The target is a putative Fis-like DNA-binding protein from Gammaproteobacteria.

Target sequence: MRRPTLQQSVEEAVNEYLDIMEDQPVRDLYEMVISQVEPSLLNCVKKHNRDNQSQMAIMLGINRATLRKKLRKYSLL

Starting antibody Fv, numbered sequentially along each chain: VH: QVQLVQSGAEVKKPGASVKVSCKASGYTRTEAIINWVRQAPGQGLEWMGEINPLIGKAYYDEKFQGRVTMTRDTSISTAYMELSRLRSDDTAVYYCARRDFGPGYTEEYWGQGTTVTVSS VL: DIQMTQSPSFLSASVGDRVTITCRASQSIGKLVAWYQQKPEKAPKRLIYKASNLLSGVPSRFSGSGSGTEFTLTISSLQPEDFATYYCQQNKEFPLTFGQGTKLEIK

Predicted structure:
Amino acid sequence: MRRPTLQQSVEEAVNEYLDIMEDQPVRDLYEMVISQVEPSLLNCVKKHNRDNQSQMAIMLGINRATLRKKLRKYSLL
Amino acid sequence: QVQLVQSGAEVKKPGASVKVSCKASGYTRTEAIINWVRQAPGQGLEWMGEINPLIGKAYYDEKFQGRVTMTRDTSISTAYMELSRLRSDDTAVYYCARRDFGPGYTEEYWGQGTTVTVSS
Amino acid sequence: DIQMTQSPSFLSASVGDRVTITCRASQSIGKLVAWYQQKPEKAPKRLIYKASNLLSGVPSRFSGSGSGTEFTLTISSLQPEDFATYYCQQNKEFPLTFGQGTKLEIK
């Protein structure tokens, strides 16, 4: 059995949510998806780099200020 | 089996605030949308608003905007509805409701209702 | 806001009768209507979503139909436990407005 790609996993999750919500208005889907993905990404990178924010920023390809803003947003500081 | 248990009856003076809680037990999913509906004595159902407990964002009927706040505490599976600057015509039974996200997507759960009486 | 108008407001019928309740929306809502049953001193119970789909545990004597602006709830053979008030609700856009209700009494 092939593992789904990241793209396929996101598509499957979003389509399932939209199916569940088919009988009511859907709002804030972007925020819903990002708020589920971003903390998981940050936690994995945080664990891999043992909380070294310089190394985390390099691995993520973002500057330290942006990283700290995202960490604060999800209470991961 | 999901059950929604609401806080007890309240008697309030005009101008006060009330905060009704709605606790889910049994099985809980944070992505389920929670609706608040009220019913004045002898009247029909009135939709007040909803909250997405996953992101904590709420939408209100315009008639309650500025007086209602819907919040949640996912750690204890509880949603809250607070109505401020109470008037006598806010006397009603207040219900919370949510749809179960499971196979078939065919169940909806309601709390038992919370009677709020506003009188001088 | 989308207004939902139910008719009749009050209905009296005998056990075994076929009962139809109508709900009209002030603008097209496709099939995005739900039907609720509420017995005295009880929370409402959702019976139907998307105009015609029964929720789990709802007896097959209940059915719904309609699209656009006109919707119906039908009880094919009325039972004593069907004494209740029935509400439609539009699910297309906020606020998710209810109809005024139809009180069904059993003779």

All structures and binding effects described here are computed predictions, not measurements.

The first variant combines VH F101L and G102I in CDR-H3. VH Phe101 rests on target Ile20 and Met21, while VH Gly102 has no lasting contact. In this model, the pair appears to leave the binder far better at binding, and the variant becomes the baseline. VH Leu101 only grazes the same target residues, and VH Ile102 brushes Ile20. In CDR-H2, VH Asn52 and Leu54 pick up target Tyr17, and the Leu54 backbone hydrogen-bonds to target Gln36, while VH Ile55 and Lys57 lose some packing. The gain may come from this reseating, but neither swap can be credited alone.

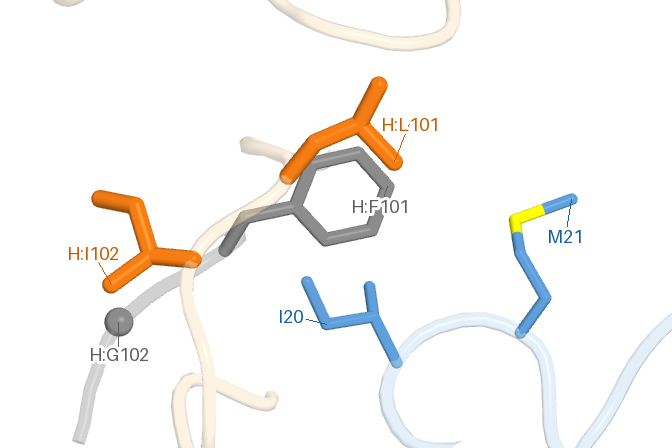
VH F101L and G102I beside target Ile20 and Met21, with old side chains gray, new ones orange and target residues blue. These views use one predicted model apiece and draw its polar contacts as dashes; some don't hold up in repeat predictions, and the text doesn't count them.

Next, VH I55T and I102T replace an isoleucine lying against target Asp28 and Met32 and another skimming Ile20. After these swaps, the binder is predicted to bind far more loosely, so the baseline stays. The variant cannot be placed reliably on the target. Losing hydrophobic surface in both loops is a possible cause.

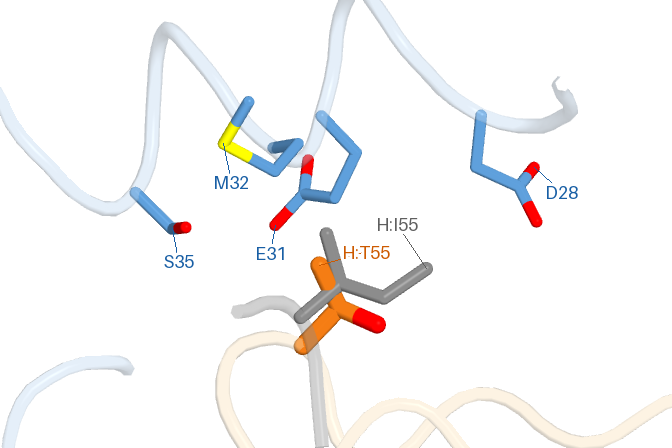
VH I55T with target Asp28, Glu31, Met32 and Ser35.

VH I55F puts an aromatic ring where isoleucine meets target Asp28 and Met32. It yields a binder predicted to grip about as firmly as the baseline, and is not kept. Phenylalanine touches the same residues, and VH Lys57 regains packing against target Asp28. Either hydrophobic side chain seems to serve.

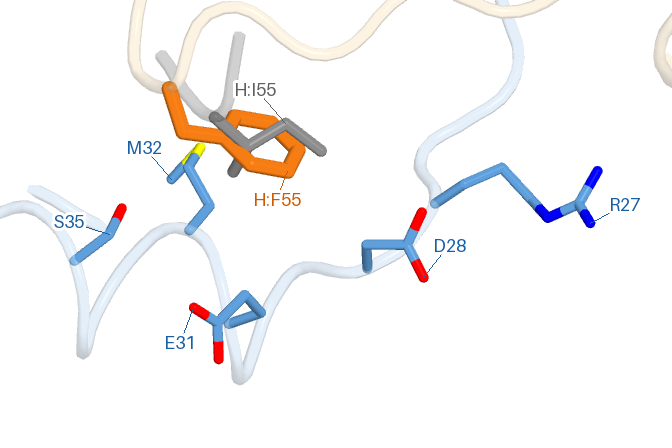
VH I55F with target Arg27, Asp28, Glu31, Met32 and Ser35.

VL K50Y replaces a CDR-L2 lysine that lies along target Glu22 and Asp23 and forms a salt bridge with Glu22. The predicted direction for binding is downward, and lysine stays. Tyrosine contacts only Asp23, and CDR-H2 loses its links to target Tyr17 and Gln36. This acidic target loop probably favors a positive partner.

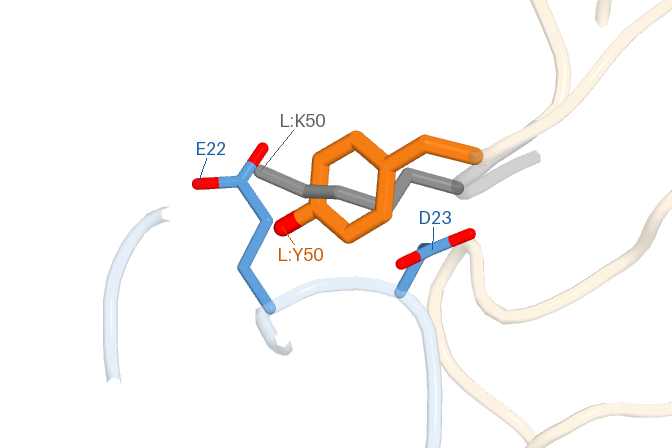
VL K50Y with target Glu22 and Asp23.

VH L101N puts a polar side chain where leucine grazes target Ile20 and Met21. This variant is expected to bind more weakly than the baseline, and it is dropped. Asparagine settles against Ile20, but the CDR-H2 links to target Tyr17 and Gln36 disappear. An amide may be a poor match for this nonpolar patch.

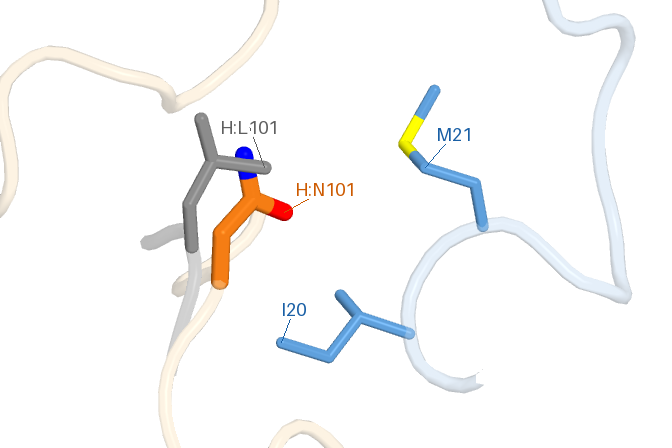
VH L101N with target Ile20 and Met21.

VH I102T, on its own, changes the residue that brushes target Ile20. In this model, the swap appears to leave the binder worse at binding, so isoleucine remains. Threonine touches Ile20 just as lightly. VH Leu101 gains packing on target Tyr17 and Ile20, while CDR-H2 lets go of Tyr17 and Gln36. The cost may therefore be indirect, through how the loops sit in this baseline.

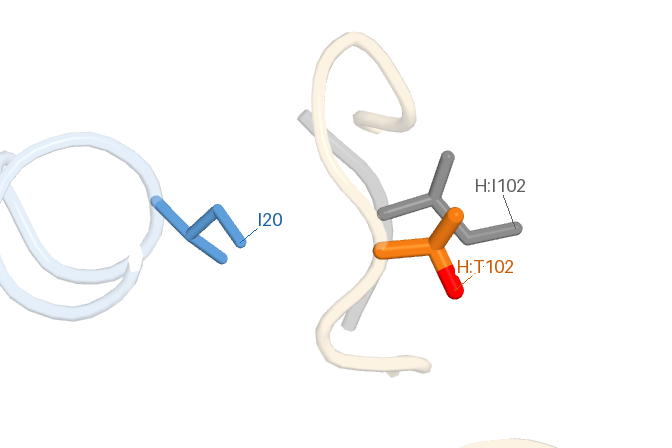
VH I102T with target Ile20.

VH G56P replaces a CDR-H2 glycine that has no stable target contact. After the swap, the binder is predicted to bind more tightly, and this becomes the baseline. Proline sits against Glu31 and Ser35 on a target helix, while VH Ile55 leaves target Asp28. Replacing a flexible glycine may steady the loop, whatever the new packing contributes.

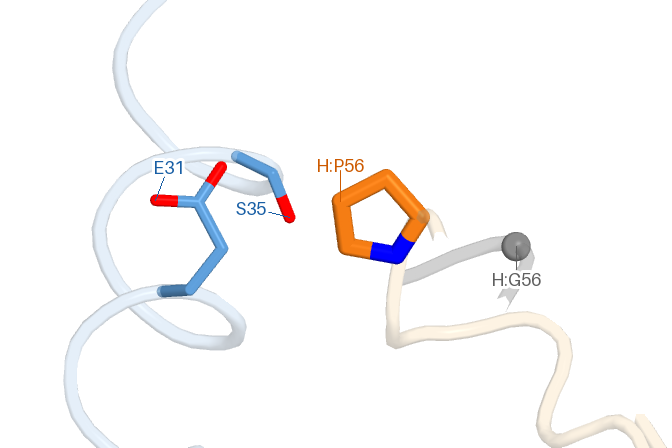
VH G56P with target Glu31 and Ser35.

VL N91I alters a CDR-L3 asparagine in faint contact with target Asp23, Gln24 and Pro25. It yields a binder predicted to grip less firmly, and is set aside. Isoleucine presses on Asp23, while VL Leu32 and Lys50 lose their packing there. A branched, nonpolar group probably crowds this charged residue without offering a hydrogen bond.

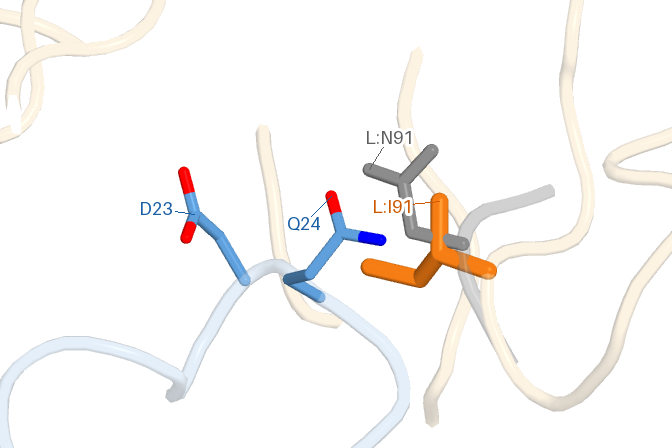
VL N91I with target Asp23 and Gln24.

VH I55W enlarges a side chain that now rests only on target Met32. Predicted binding moves downward, so the baseline holds. Tryptophan spreads over target Asp28, Glu31, Met32 and Ser35, and other VH residues reach target Gln24. However, VH Asn52 loses its hydrogen bond to target Tyr17, VH Pro56 leaves Glu31, and VL Tyr49 leaves target Asp23. The ring seems bulky enough to disturb the surrounding fit.

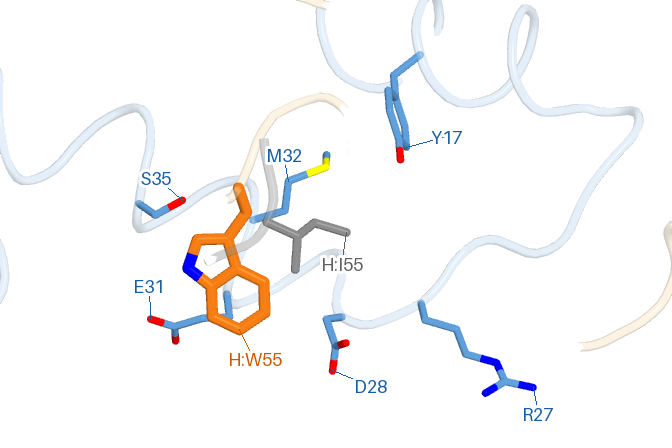
VH I55W with target Tyr17, Arg27, Asp28, Glu31, Met32 and Ser35.

VL N91H returns to the asparagine at the edge of target Asp23, Gln24 and Pro25. One would expect this variant to bind about as tightly as the baseline, which is retained. Histidine hydrogen-bonds to the Asp23 backbone. The site appears to accept another polar residue, though the new bond may merely replace one to water.

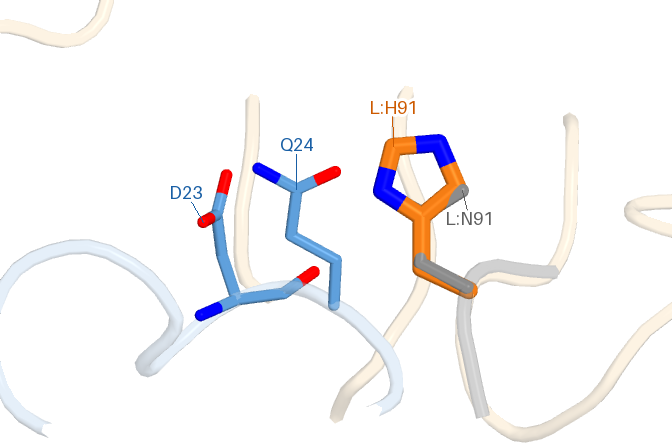
VL N91H with target Asp23 and Gln24.

VH L54I changes a leucine that contacts target Tyr17 and Met32, with its backbone now hydrogen-bonded to target Ser35. In this model, the swap appears to leave the binder worse at binding, and leucine stays. Isoleucine keeps Tyr17, but the other packing contact and the backbone bond shift to target Gln36. VH Pro56 also loses target Glu31. Leucine and isoleucine are isomers, so shape probably matters here.

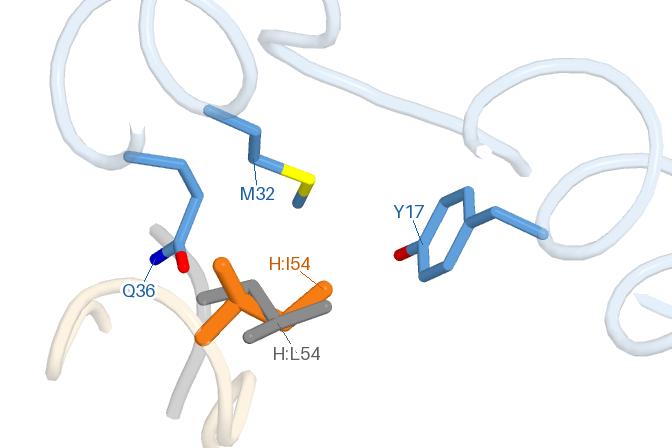
VH L54I with target Tyr17, Met32 and Gln36.

VH P56S removes the proline lying against target Glu31 and Ser35. After the swap, the binder is expected to bind much as before, and the baseline keeps proline. Serine makes no persistent target contact. This suggests that the earlier gain owes more to replacing glycine than to proline's packing.

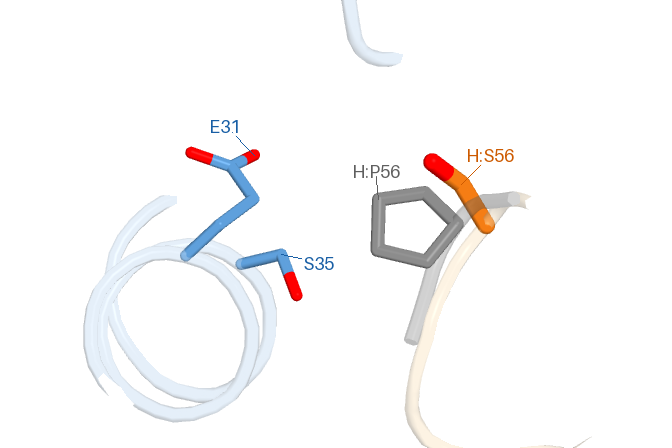
VH P56S with target Glu31 and Ser35.

VL K92L and L96W come together in CDR-L3, where Lys92 skims target Pro25 and Leu96 rests against it. They yield a binder predicted to grip less firmly, and neither is kept. VL Leu92 still skims Pro25, but VL Trp96 has no consistent target contact. Lost packing may explain the decline, though the swaps are not tested separately.

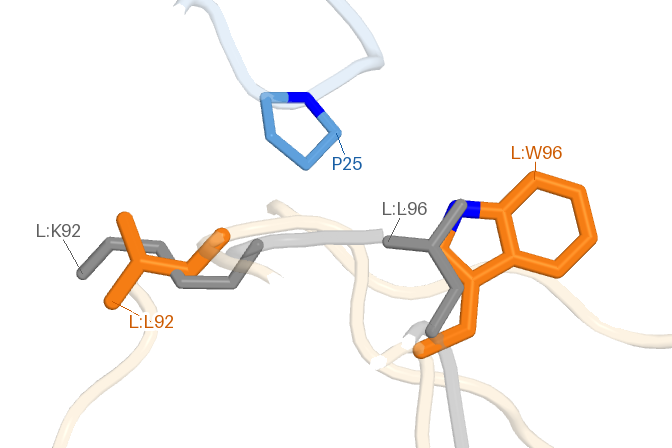
VL K92L and L96W with target Pro25.

VH I102T is tried again, now with VH Pro56 in place and the isoleucine still brushing target Ile20. Predicted binding shows no clear move in either direction, and isoleucine stays. Threonine keeps the light contact, and nothing is lost elsewhere. A steadier CDR-H2 may make this baseline more tolerant of the swap.

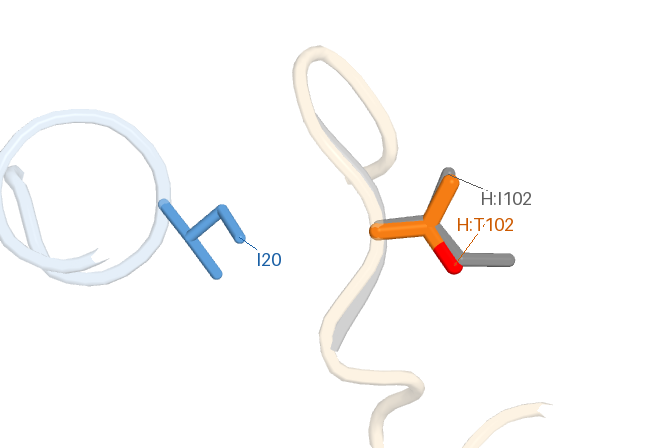
VH I102T with target Ile20.

VH A58P replaces a CDR-H2 alanine that has no regular contact with the target. One would expect this variant to bind more tightly, and it becomes the baseline. Proline only grazes target Arg27, but VH Glu50 gains a salt bridge to that arginine, and both Glu50 and VH Ile55 pack against it. VH Lys57 loses its salt bridge to target Asp28, and VH Tyr59 its hydrogen bond. Proline may reshape the loop to favor Arg27.

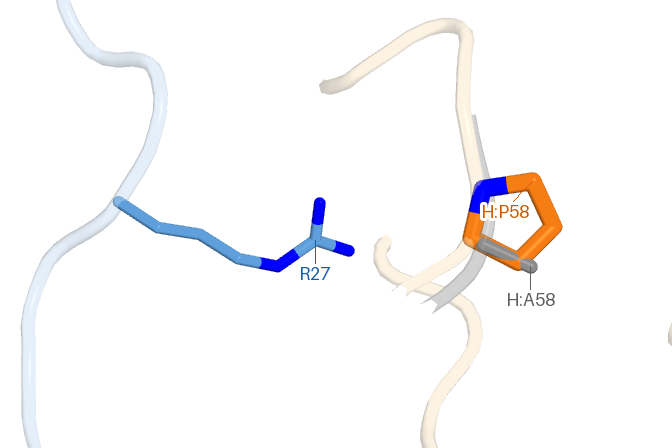
VH A58P with target Arg27.

The best design overall carries VH G56P, A58P, F101L and G102I, and is predicted to bind far better than the start.

Final sequence: VH: QVQLVQSGAEVKKPGASVKVSCKASGYTRTEAIINWVRQAPGQGLEWMGEINPLIPKPYYDEKFQGRVTMTRDTSISTAYMELSRLRSDDTAVYYCARRDLIPGYTEEYWGQGTTVTVSS VL: DIQMTQSPSFLSASVGDRVTITCRASQSIGKLVAWYQQKPEKAPKRLIYKASNLLSGVPSRFSGSGSGTEFTLTISSLQPEDFATYYCQQNKEFPLTFGQGTKLEIK

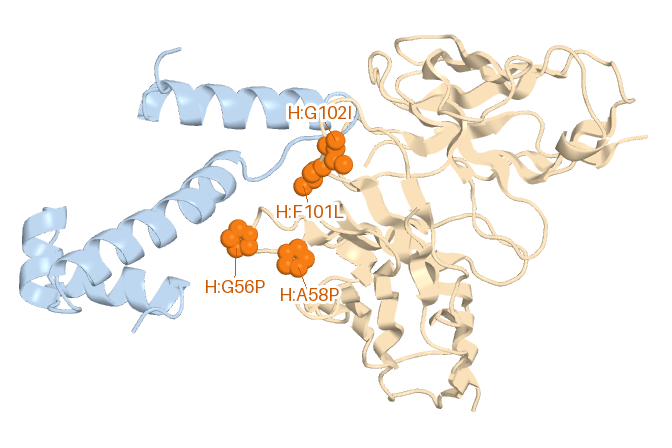
The final complex, with the target pale blue, the binder pale orange and side chains that differ from the start as orange spheres.

Against this target, the predictions favor complementary charges along the loop from Glu22 to Arg27. VL Lys50 pairs with target Glu22, VH Arg99 and VL Arg46 with target Asp23, and VH Glu50 with target Arg27. VL Phe94 and Leu96 cover target Pro25, and VL position 91 does best with a polar side chain.

On the target helices, the predictions favor moderately sized hydrophobic residues: leucine at VH 54 against target Tyr17 and Met32, isoleucine or phenylalanine at VH 55, and leucine at VH 101. Isoleucine is the safer choice at VH 102, where tolerance of threonine depends on the background. The predictions also favor proline or serine at VH 56, proline at VH 58, and an intact hydrogen bond from VH Asn52 to target Tyr17.

The predictions argue against tyrosine at VL 50, isoleucine at VL 91 or VH 54, tryptophan at VH 55 and asparagine at VH 101, as well as the pairs VH I55T with I102T and VL K92L with L96W. Added contact at one position is a poor guide when it disturbs the fit elsewhere.